# Side-chain replacements in a nanobody modelled against a Sphingopyxis DUF3168 protein

The target was a DUF3168 domain-containing protein from Sphingopyxis.

Target sequence: MIDATVTYSLSPGMLADLMVTAIEGGCGYWAHELELVSGTDLFEPPYYADPRFYCSPFKLALTDCEGDVHTIDADTLAKGWRLLNELYPRRALAVVDETYDAEDADVFLQLAVYGEIVYG

Starting nanobody, numbered sequentially along the chain: QVQLQESGGGLVQAGGSLRLSCAVSGSVLVLYPSDWYRQAPGKQRELVASLIGRSSTNYADSVKGRFTITRDNAKNTVYLQMNSLKPEDTAVYYCHARIWESGAILRMGEYWGQGTQVTVSS

Modelled complex:
């Protein structure tokens, strides 16, 4: 038996595309509000679409359909990426290959926020 | 304030085509997710087509291959192209959207149009 571990890093550009896909395409059935708590908003709107947004500290507040508020920062997104690779490796590969869709991005966002798929 | 207005309905012979439009007005971030629903007399409202992402779509089995949902971001308009129409397609068609509203805080709004009648004669 041969075991191997492969780790994929998300560039700021890949992360921006993934977040655009999740926010604009995937999560609208369970996410009700998104607020920039800290970080730069000097970019062409929307701020989360610019790779440079992810190159410095940031904090978002996401309010879900039950009214609960969740903080999203770099550690939150790193957790989501780790969990996607561990629990849904075919979806994680689709992100790496840039063949993913809105459902893949939504699963990533839920893993980041909740540690599991809660909606859909 | 966001508003959805459907147009393009009418009477058409079986086998014909119609193009429905859903004009979205107000301060919106993106035109998706947006959907078309229909409701025939005495039946429940059913999903027909969805524009889910920048290029992602979904269709009810009964219309797949005949109907196409598209968008024109310059006009803030979502379209439903309906080809090879059948009498069974007769219904009121509704535009529906869950749209992120622009602002200091992005808020998800849910909107319905008033509906447009499509009648397909045999």
């Amino acid at each position: 038996m041969i075991d191997a571990t492969v780790t994929y890093s998300l560039s700021p550009g890949m992360l921006a595309d993934l977040m655009v896909t999740a926010i604009e395409g995937g999560c609208g059935y369970w996410a009700h509000e998104l607020e920039l708590v800290s970080g730069t908003d000097l970019f062409e709107p929307p701020y989360y679409a610019d790779p440079r947004f992810y190159c410095s500290p940031f904090k978002l507040a996401l309010t879900d359909c039950e009214g609960d508020v969740h903080t999203i920062d770099a550690d939150t997104l790193a957790k989501g990426w780790r969990l996607l690779n561990e629990l849904y490796p075919r979806r994680a590969l689709a992100v790496v290959d840039e063949t993913y869709d809105a459902e893949d991005a939504d699963v990533f966002l839920q893993l980041a926020v909740y540690g599991e798929i809660v909606y859909g | 304030q966001v508003q959805l207005q459907e147009s393009g309905g009418g009477l058409v012979q079986a086998g014909g085509s119609l193009r429905l439009s859903c004009a979205v007005s107000g301060s919106v971030l993106v035109l998706y997710p947006s959907d078309w629903y229909r409701q025939a007399p005495g039946k429940q409202r059913e999903l027909v087509a969805s524009l889910i992402g920048r290029s992602s779509t979904n269709y009810a089995d009964s219309v797949k291959g005949r109907f196409t949902i598209t968008r024109d971001n310059a006009k803030n308009t979502v379209y439903l192209q309906m080809n090879s129409l059948k009498p069974e397609d007769t219904a009121v068609y509704y535009c529906h959207a869950r749209i992120w509203e622009s602002g200091a805080i992005l808020r998800m709004g849910e909107y319905w149009g008033q509906g447009t009648q499509v009648t397909v004669s045999s």

All structures and binding effects described here were computed, and would need to be confirmed by experiment.

## 1. p.Pro33Tyr/p.Arg98Tyr

Tyrosine replaced nanobody Pro33 in CDR1 and Arg98 in CDR3. Neither had assignable contacts, because the parent, here the starting design, could not be placed reliably on the target. Predicted binding after these replacements was weaker. The variant's placement was also uncertain, and the parent was retained.

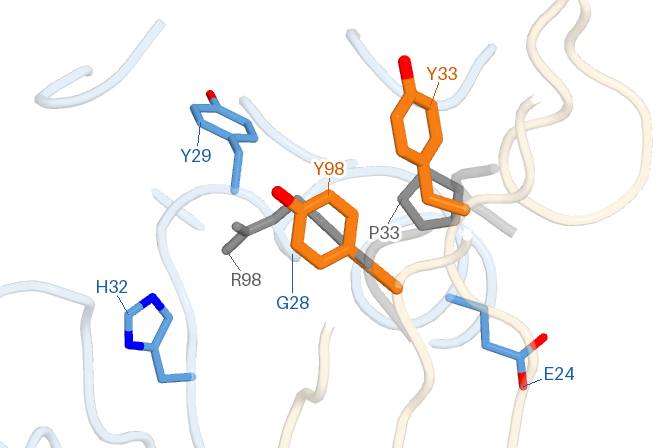
The p.Pro33Tyr/p.Arg98Tyr replacements, with old side chains in gray, new ones in orange, and target Glu24, Gly28, Tyr29 and His32 in blue. Only one of the repeated predictions is pictured each time, with dashes for its possible hydrogen bonds; a bond that most other predictions lack is treated as absent in the text.

## 2. p.Arg54Trp/p.Ile105Leu

Nanobody Arg54 in CDR2 exchanged its charge for a large aromatic ring, and Ile105 in CDR3 became its isomer leucine; neither had defined partners. Introduced into the parent, the pair produced a loss in predicted binding. No dependable interface emerged to explain it.

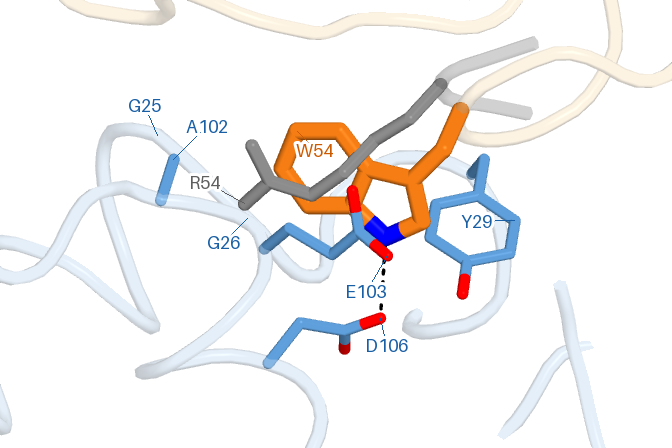
The p.Arg54Trp site with target Gly25, Tyr29, Ala102, Glu103 and Asp106, the old binder superposed on the new pose.

## 3. p.Arg54Lys/p.Leu106Phe

Lysine preserved the positive charge of nanobody Arg54, while phenylalanine enlarged Leu106 in CDR3, both residues whose contacts were unresolved. The variant showed reduced binding in the prediction. Conserving charge and hydrophobicity left the binding mode unsettled.

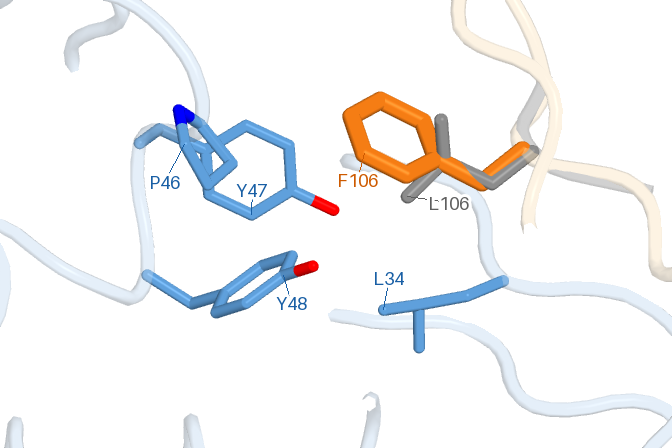
The p.Leu106Phe site with target Leu34, Pro46, Tyr47 and Tyr48.

## 4. p.Trp100Met/p.Ile105Lys

In CDR3, flexible methionine replaced Trp100 and charged lysine replaced Ile105, neither of which had established contacts. Computed binding after these replacements was weaker. Losing hydrophobic surface may have mattered, but there was no trustworthy complex in which to check this.

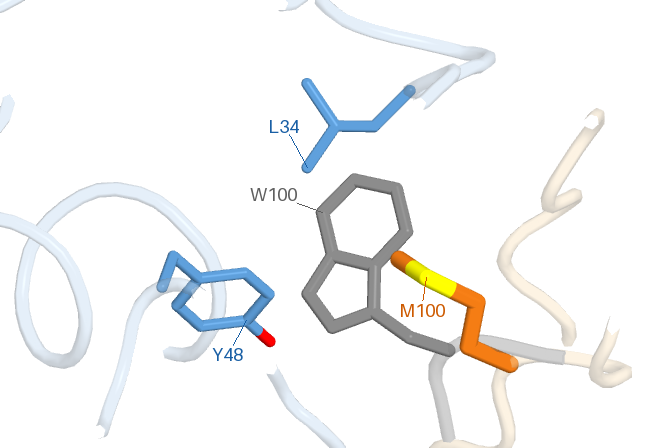
The p.Trp100Met site with target Leu34 and Tyr48, the old binder superposed on the new pose.

## 5. p.Gly53Ile/p.Ile105Leu

Gly53 in CDR2 acquired a branched hydrophobic side chain, and Ile105 in CDR3 became leucine. What either had touched was unknown. In the parent, these replacements produced a loss in modelled binding. The nanobody's orientation remained doubtful, and the two effects could not be separated.

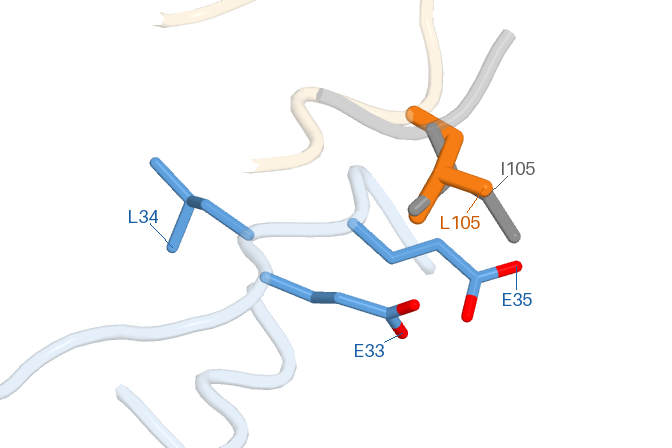
The p.Ile105Leu site with target Glu33, Leu34 and Glu35.

## 6. p.Val30Tyr/p.Met108Gly

Val30 in CDR1 was enlarged to tyrosine and Met108 in CDR3 lost its side chain; neither had identifiable partners. The variant showed reduced predicted binding. No reliable structure accounted for the decline, and the starting design remained the parent.

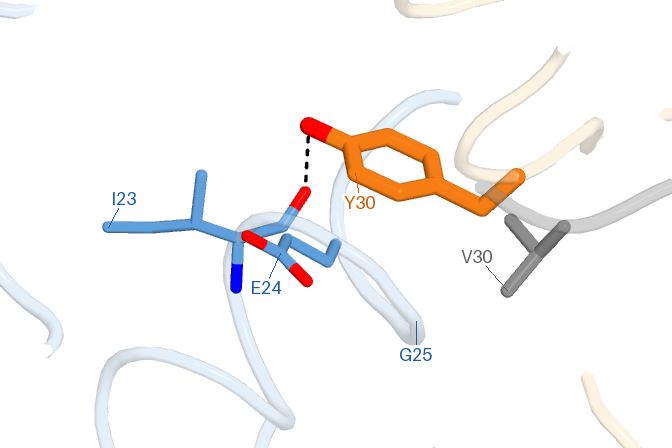
The p.Val30Tyr site with target Ile23, Glu24 and Gly25, the old binder superposed on the new pose.

## 7. p.Tyr32Ser/p.Gly53Val

Tyr32 in CDR1 was shortened to serine and Gly53 in CDR2 became valine; neither had defined contacts. Predicted binding after these replacements was much stronger, and the variant became the parent.

The nanobody now adopted a well-defined position, with its Ser32 hydrogen-bonded to the backbone of target Glu24 and its Val53 resting against the same residue. The smaller serine may have let CDR1 approach the target backbone, while valine may have added packing surface and stiffened CDR2. Neither replacement was tested alone, so the credit belonged to the pair.

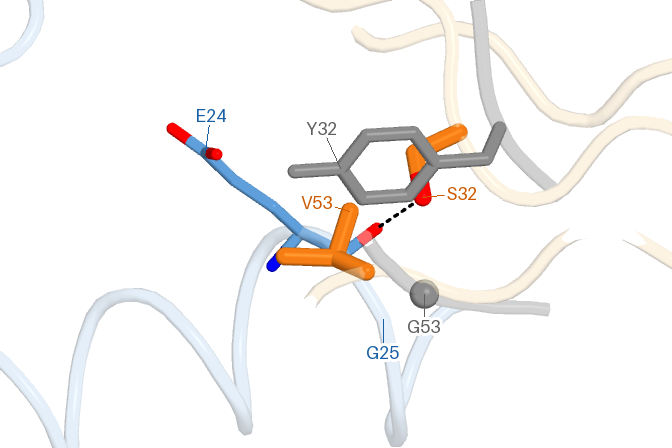
The p.Tyr32Ser/p.Gly53Val replacements with target Glu24 and Gly25.

## 8. p.Ser55Asp/p.Leu106Pro

Aspartate replaced CDR2 Ser55, which had hydrogen-bonded to the backbone of target Ala102. Proline replaced CDR3 Leu106, which had both lain against target Leu34 and shared a main-chain hydrogen bond with it. Introduced into the parent, the pair produced a large loss in predicted binding.

The complex was no longer well defined. Proline lacks an amide hydrogen and suits strand pairing poorly, while aspartate brought negative charge toward an acidic region of the target. Either could have been responsible.

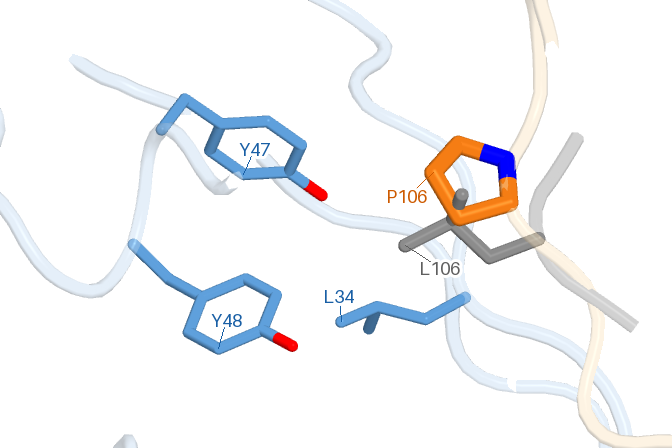
The p.Leu106Pro site with target Leu34, Tyr47 and Tyr48.

## 9. p.Ser55Thr/p.Arg98Gln

Nanobody Ser55, bonded to the backbone of target Ala102, became threonine, and nanobody Arg98, which lay against target Tyr29, became glutamine. The variant showed improved predicted binding and was carried forward as the parent.

Thr55 kept the hydrogen bond, and Gln98 settled against target Gly28. Elsewhere, nanobody Val53 and Leu106 gained contacts with target Thr21 and Pro45, respectively, although nanobody Arg54 lost its salt bridge to target Asp17. A retained hydroxyl and a shorter, neutral residue at position 98 plausibly allowed a fit that outweighed this loss.

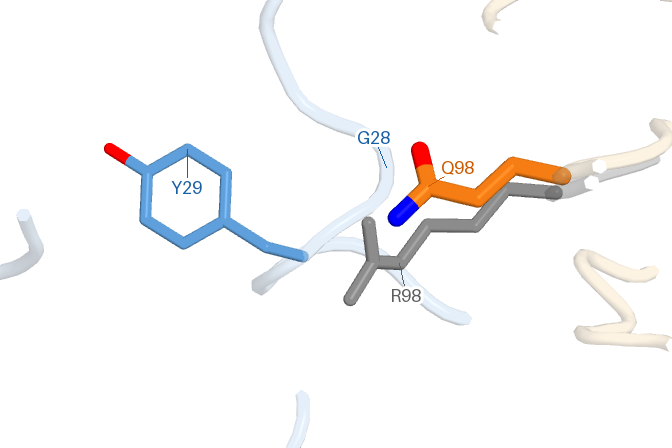
The p.Arg98Gln site with target Gly28 and Tyr29.

## 10. p.Trp100Phe/p.Ile105Leu

In CDR3, Trp100 became phenylalanine and Ile105 became leucine. The tryptophan had contacted target Ile23 and the stretch from Ala31 to Leu34, also hydrogen-bonding to the Ile23 backbone; the isoleucine had lain against target Glu33 and Glu35. Modelled binding after these replacements was much weaker.

No dependable placement survived. Phenylalanine is smaller and lacks the indole hydrogen-bond donor, which offered a likely explanation, although altered branching at position 105 could also have contributed.

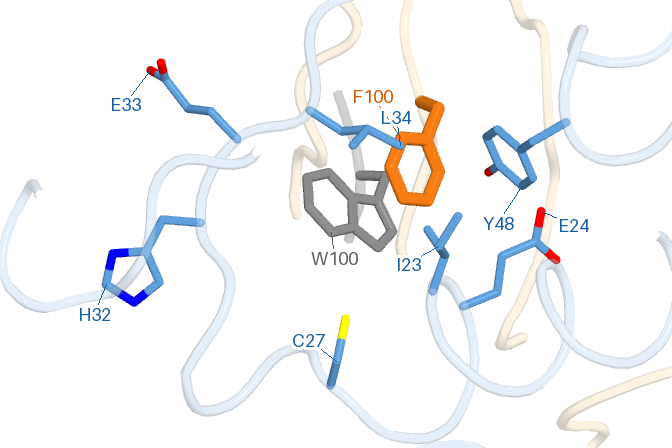
The p.Trp100Phe site with target Ile23, Glu24, Cys27, His32, Glu33, Leu34 and Tyr48.

## 11. p.Ser32Lys/p.Ile105Gly

Lysine replaced nanobody Ser32, the hydrogen-bond partner of the target Glu24 backbone, and glycine replaced nanobody Ile105, which had covered target Glu33 and Glu35. In the parent, the pair produced a large loss in computed binding.

New contacts could not be assigned. Despite its complementary charge, lysine may have been too long for the serine's site, while glycine removed packing surface and probably loosened CDR3.

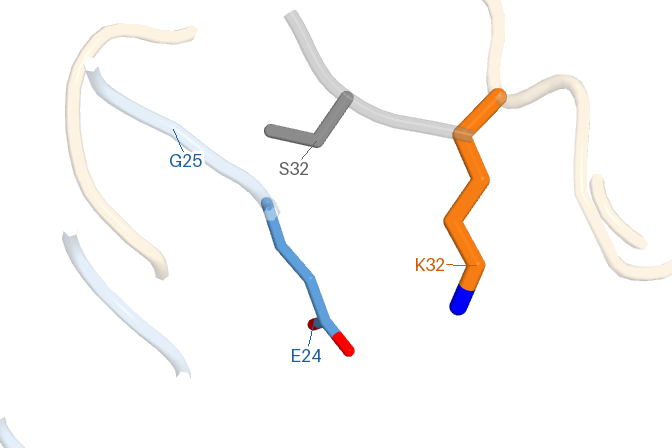
The p.Ser32Lys site with target Glu24 and Gly25, the variant superposed on the earlier design's pose.

## 12. p.Val30Ala/p.Gln98Tyr

Nanobody Val30, in contact with target Glu24, was trimmed to alanine, and nanobody Gln98, against target Gly28, became tyrosine. The variant showed greatly reduced predicted binding.

Ala30 still reached target Glu24, but Tyr98 only grazed target Gly28, and nanobody Leu106 lost contact with target Pro45. The rigid ring may have fitted poorly and shifted CDR3, although a cost from the smaller alanine could not be excluded.

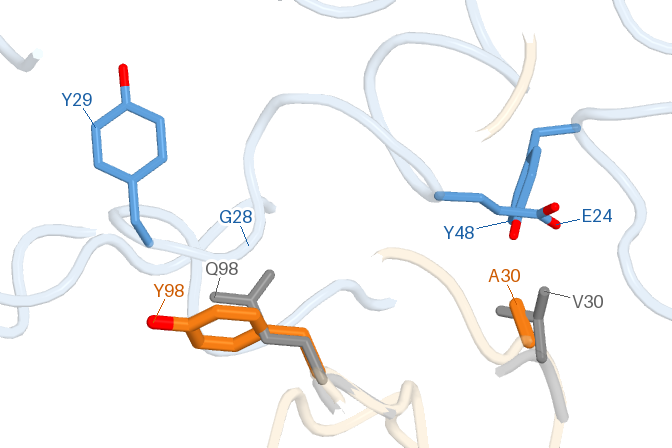
The p.Val30Ala/p.Gln98Tyr replacements with target Glu24, Gly28, Tyr29 and Tyr48.

## 13. p.Trp100Val/p.Ile105Leu

Valine replaced nanobody Trp100, which had bridged target Ile23 and Ala31 to Leu34, and leucine replaced nanobody Ile105 beside target Glu33 and Glu35. Predicted binding after these replacements was much weaker.

The binding mode became uncertain. Valine could supply neither the indole's breadth nor its hydrogen bond. Since trial 10 also included p.Ile105Leu, however, the importance of tryptophan remained an inference.

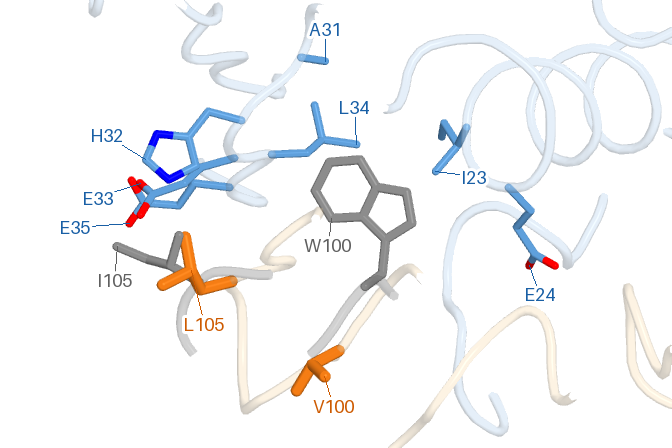
The p.Trp100Val/p.Ile105Leu replacements with target Ile23, Glu24 and Ala31 to Glu35.

## 14. p.Leu106Met/p.Met108Tyr

In CDR3, Leu106 became methionine and Met108 became tyrosine. The former had touched target Leu34, Pro45 and Tyr47, and the latter target Gly28 and His32, with main-chain hydrogen bonds to Leu34 and His32, respectively. Introduced into the parent, the pair produced a large loss in predicted binding.

Both bonds persisted, and Tyr108 kept its predecessor's partners, but Met106 exchanged target Pro45 and Tyr47 for Tyr48. Nanobody Gln98 lost contact with target Gly28, while nanobody Arg54 gained a hydrogen bond to target Tyr100. Backbone pairing apparently could not compensate for a poorer side-chain fit.

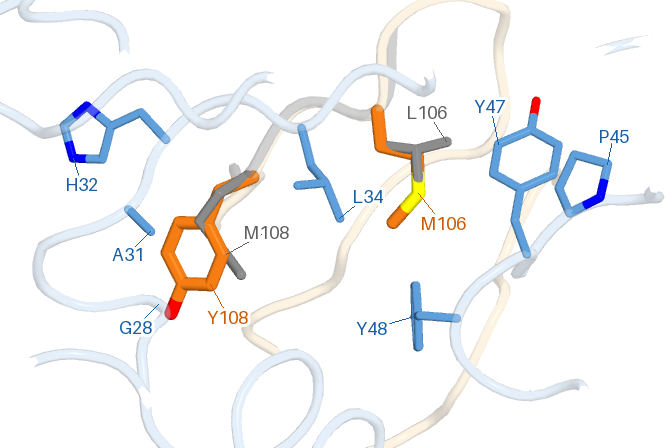
The p.Leu106Met/p.Met108Tyr replacements with target Gly28, His32, Leu34, Pro45, Tyr47 and Tyr48.

## 15. p.Leu29Ile/p.Arg54Ser

CDR1 Leu29, which rested on target Pro45 and Pro46, became isoleucine. Serine replaced CDR2 Arg54, which had lain against target Thr21 and Tyr100 and hydrogen-bonded to the target backbone at Glu98 and Tyr100. The variant showed sharply reduced binding in the model.

It could not be positioned reliably. Serine was probably too short to reproduce arginine's bonds, and isoleucine may have matched the prolines less well.

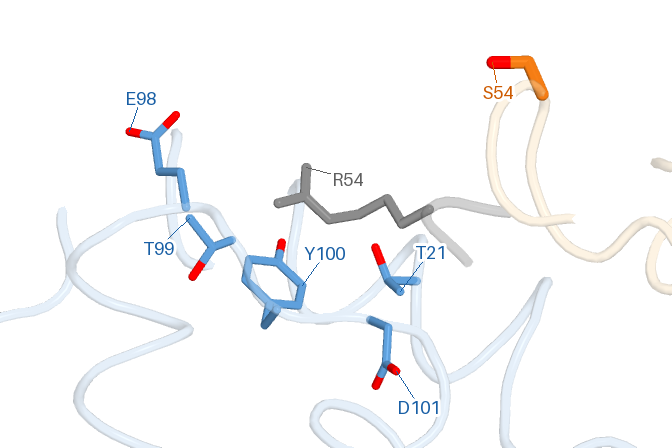
The p.Arg54Ser site with target Thr21 and Glu98 to Asp101, the variant superposed on the earlier design's pose.

## 16. p.Pro33Asn/p.Val53Pro

Asparagine replaced nanobody Pro33, which only brushed target Glu24 and Gly25, and proline replaced nanobody Val53, which contacted target Thr21. Computed binding after these replacements was weaker.

Asn33 remained just as peripheral, whereas Pro53 met target Gly25 instead of Thr21. That shift may have been costly, although removing one proline and adding another could also have altered both loops' preferred shapes.

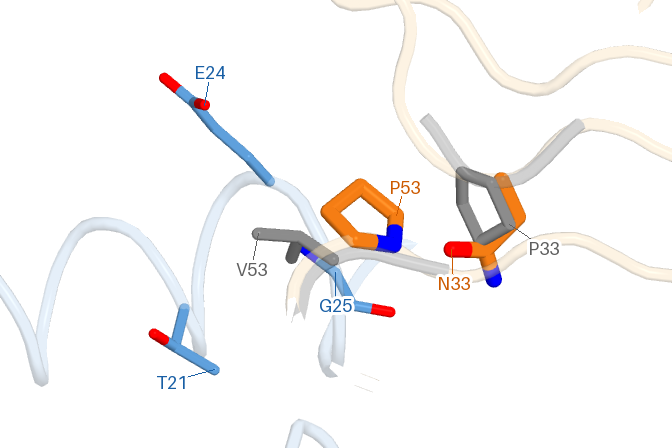
The p.Pro33Asn/p.Val53Pro replacements with target Thr21, Glu24 and Gly25.

## 17. p.Ser32Asn/p.Arg54Gly

Nanobody Ser32, bonded to the backbone of target Glu24, became asparagine, and nanobody Arg54, engaged with target Thr21, Glu98 and Tyr100, became glycine. In the parent, the pair produced a large loss in predicted binding.

No credible interface remained. Glycine offered none of arginine's reach, and asparagine, though polar, may have crowded the serine's site. The trial did not distinguish these explanations.

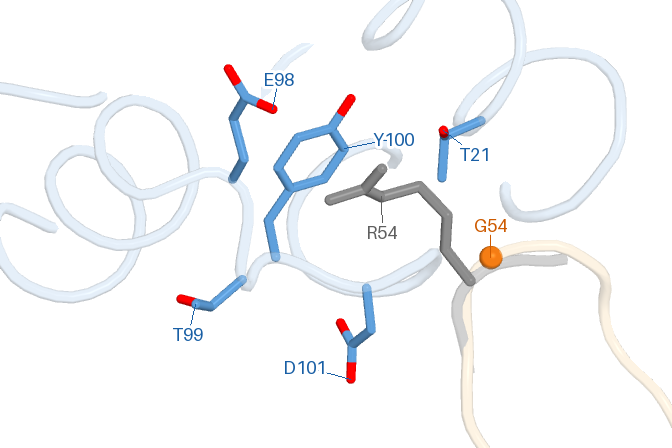
The p.Arg54Gly site with target Thr21 and Glu98 to Asp101, the variant superposed on the earlier design's pose.

## 18. p.Leu29Phe/p.Val53Gly

Phenylalanine replaced nanobody Leu29 against target Pro45 and Pro46, and nanobody Val53, beside target Thr21, reverted to glycine. The variant showed greatly reduced predicted binding.

Its orientation was unresolved. This was consistent with valine having helped in trial 7, but the aromatic ring might equally have been too bulky beside the prolines.

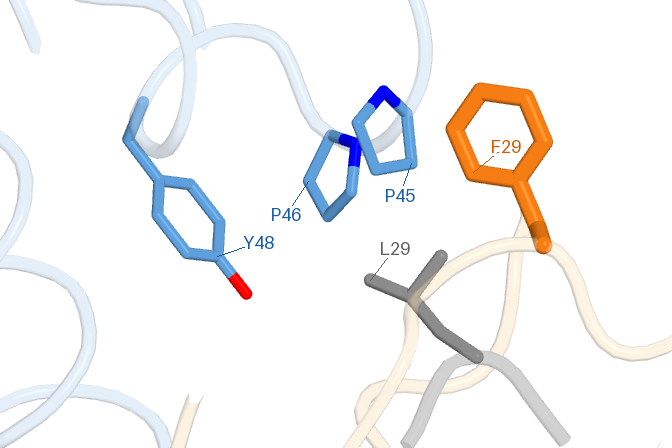
The p.Leu29Phe site with target Pro45, Pro46 and Tyr48.

## The final design and the target's preferences

The best design was that of trial 9, p.Tyr32Ser/p.Gly53Val/p.Ser55Thr/p.Arg98Gln. Its interface was modelled with confidence, and its predicted binding was far stronger than that of the starting nanobody.

Final sequence: QVQLQESGGGLVQAGGSLRLSCAVSGSVLVLSPSDWYRQAPGKQRELVASLIVRTSTNYADSVKGRFTITRDNAKNTVYLQMNSLKPEDTAVYYCHAQIWESGAILRMGEYWGQGTQVTVSS

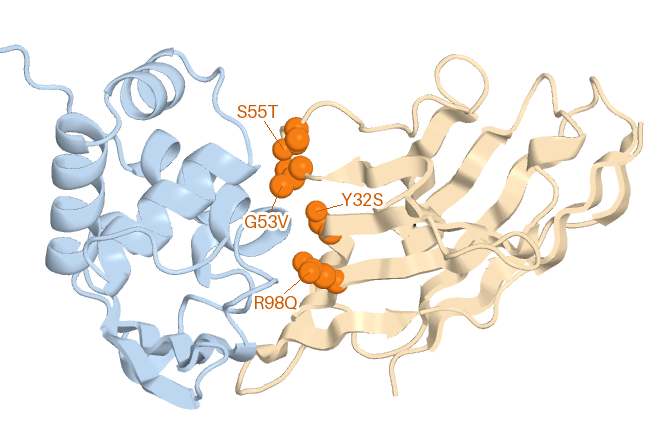
The whole final complex, with the target in pale blue, the binder in pale orange and side chains differing from the start as orange spheres.

The predictions favored a CDR3 whose Leu106 and Met108 paired through the backbone with the target strand at Leu34 and His32. Along this strand, nanobody Ile105 supplied branched packing surface and nanobody Arg107 formed a salt bridge with target Glu33. Nanobody Trp100 provided a broad ring and a hydrogen bond to target Ile23, while neutral, flexible Gln98 fitted against target Gly28.

In CDR1 and CDR2, the favored design used small hydroxyl residues, Ser32 and Thr55, to bond to the target backbone at Glu24 and Ala102, and the long Arg54 to reach it at Glu98 and Tyr100. Aliphatic side chains completed the fit: nanobody Leu29 met target Pro45 and Pro46, and nanobody Val30, Ile52 and Val53 met target Glu24, Gly25 and Thr21, respectively.

The predictions disfavored nanobody variants that shortened Trp100 or Arg54, enlarged Ser32, placed aspartate at 55 or proline at 53 or 106, stripped 53 or 105 to glycine, or added aromatic bulk at 29, 98 or 108. Even exchanges between leucine and isoleucine appeared only in variants predicted to bind more weakly. Because every trial paired two replacements, these preferences were inferred from combinations and were not established for any single position.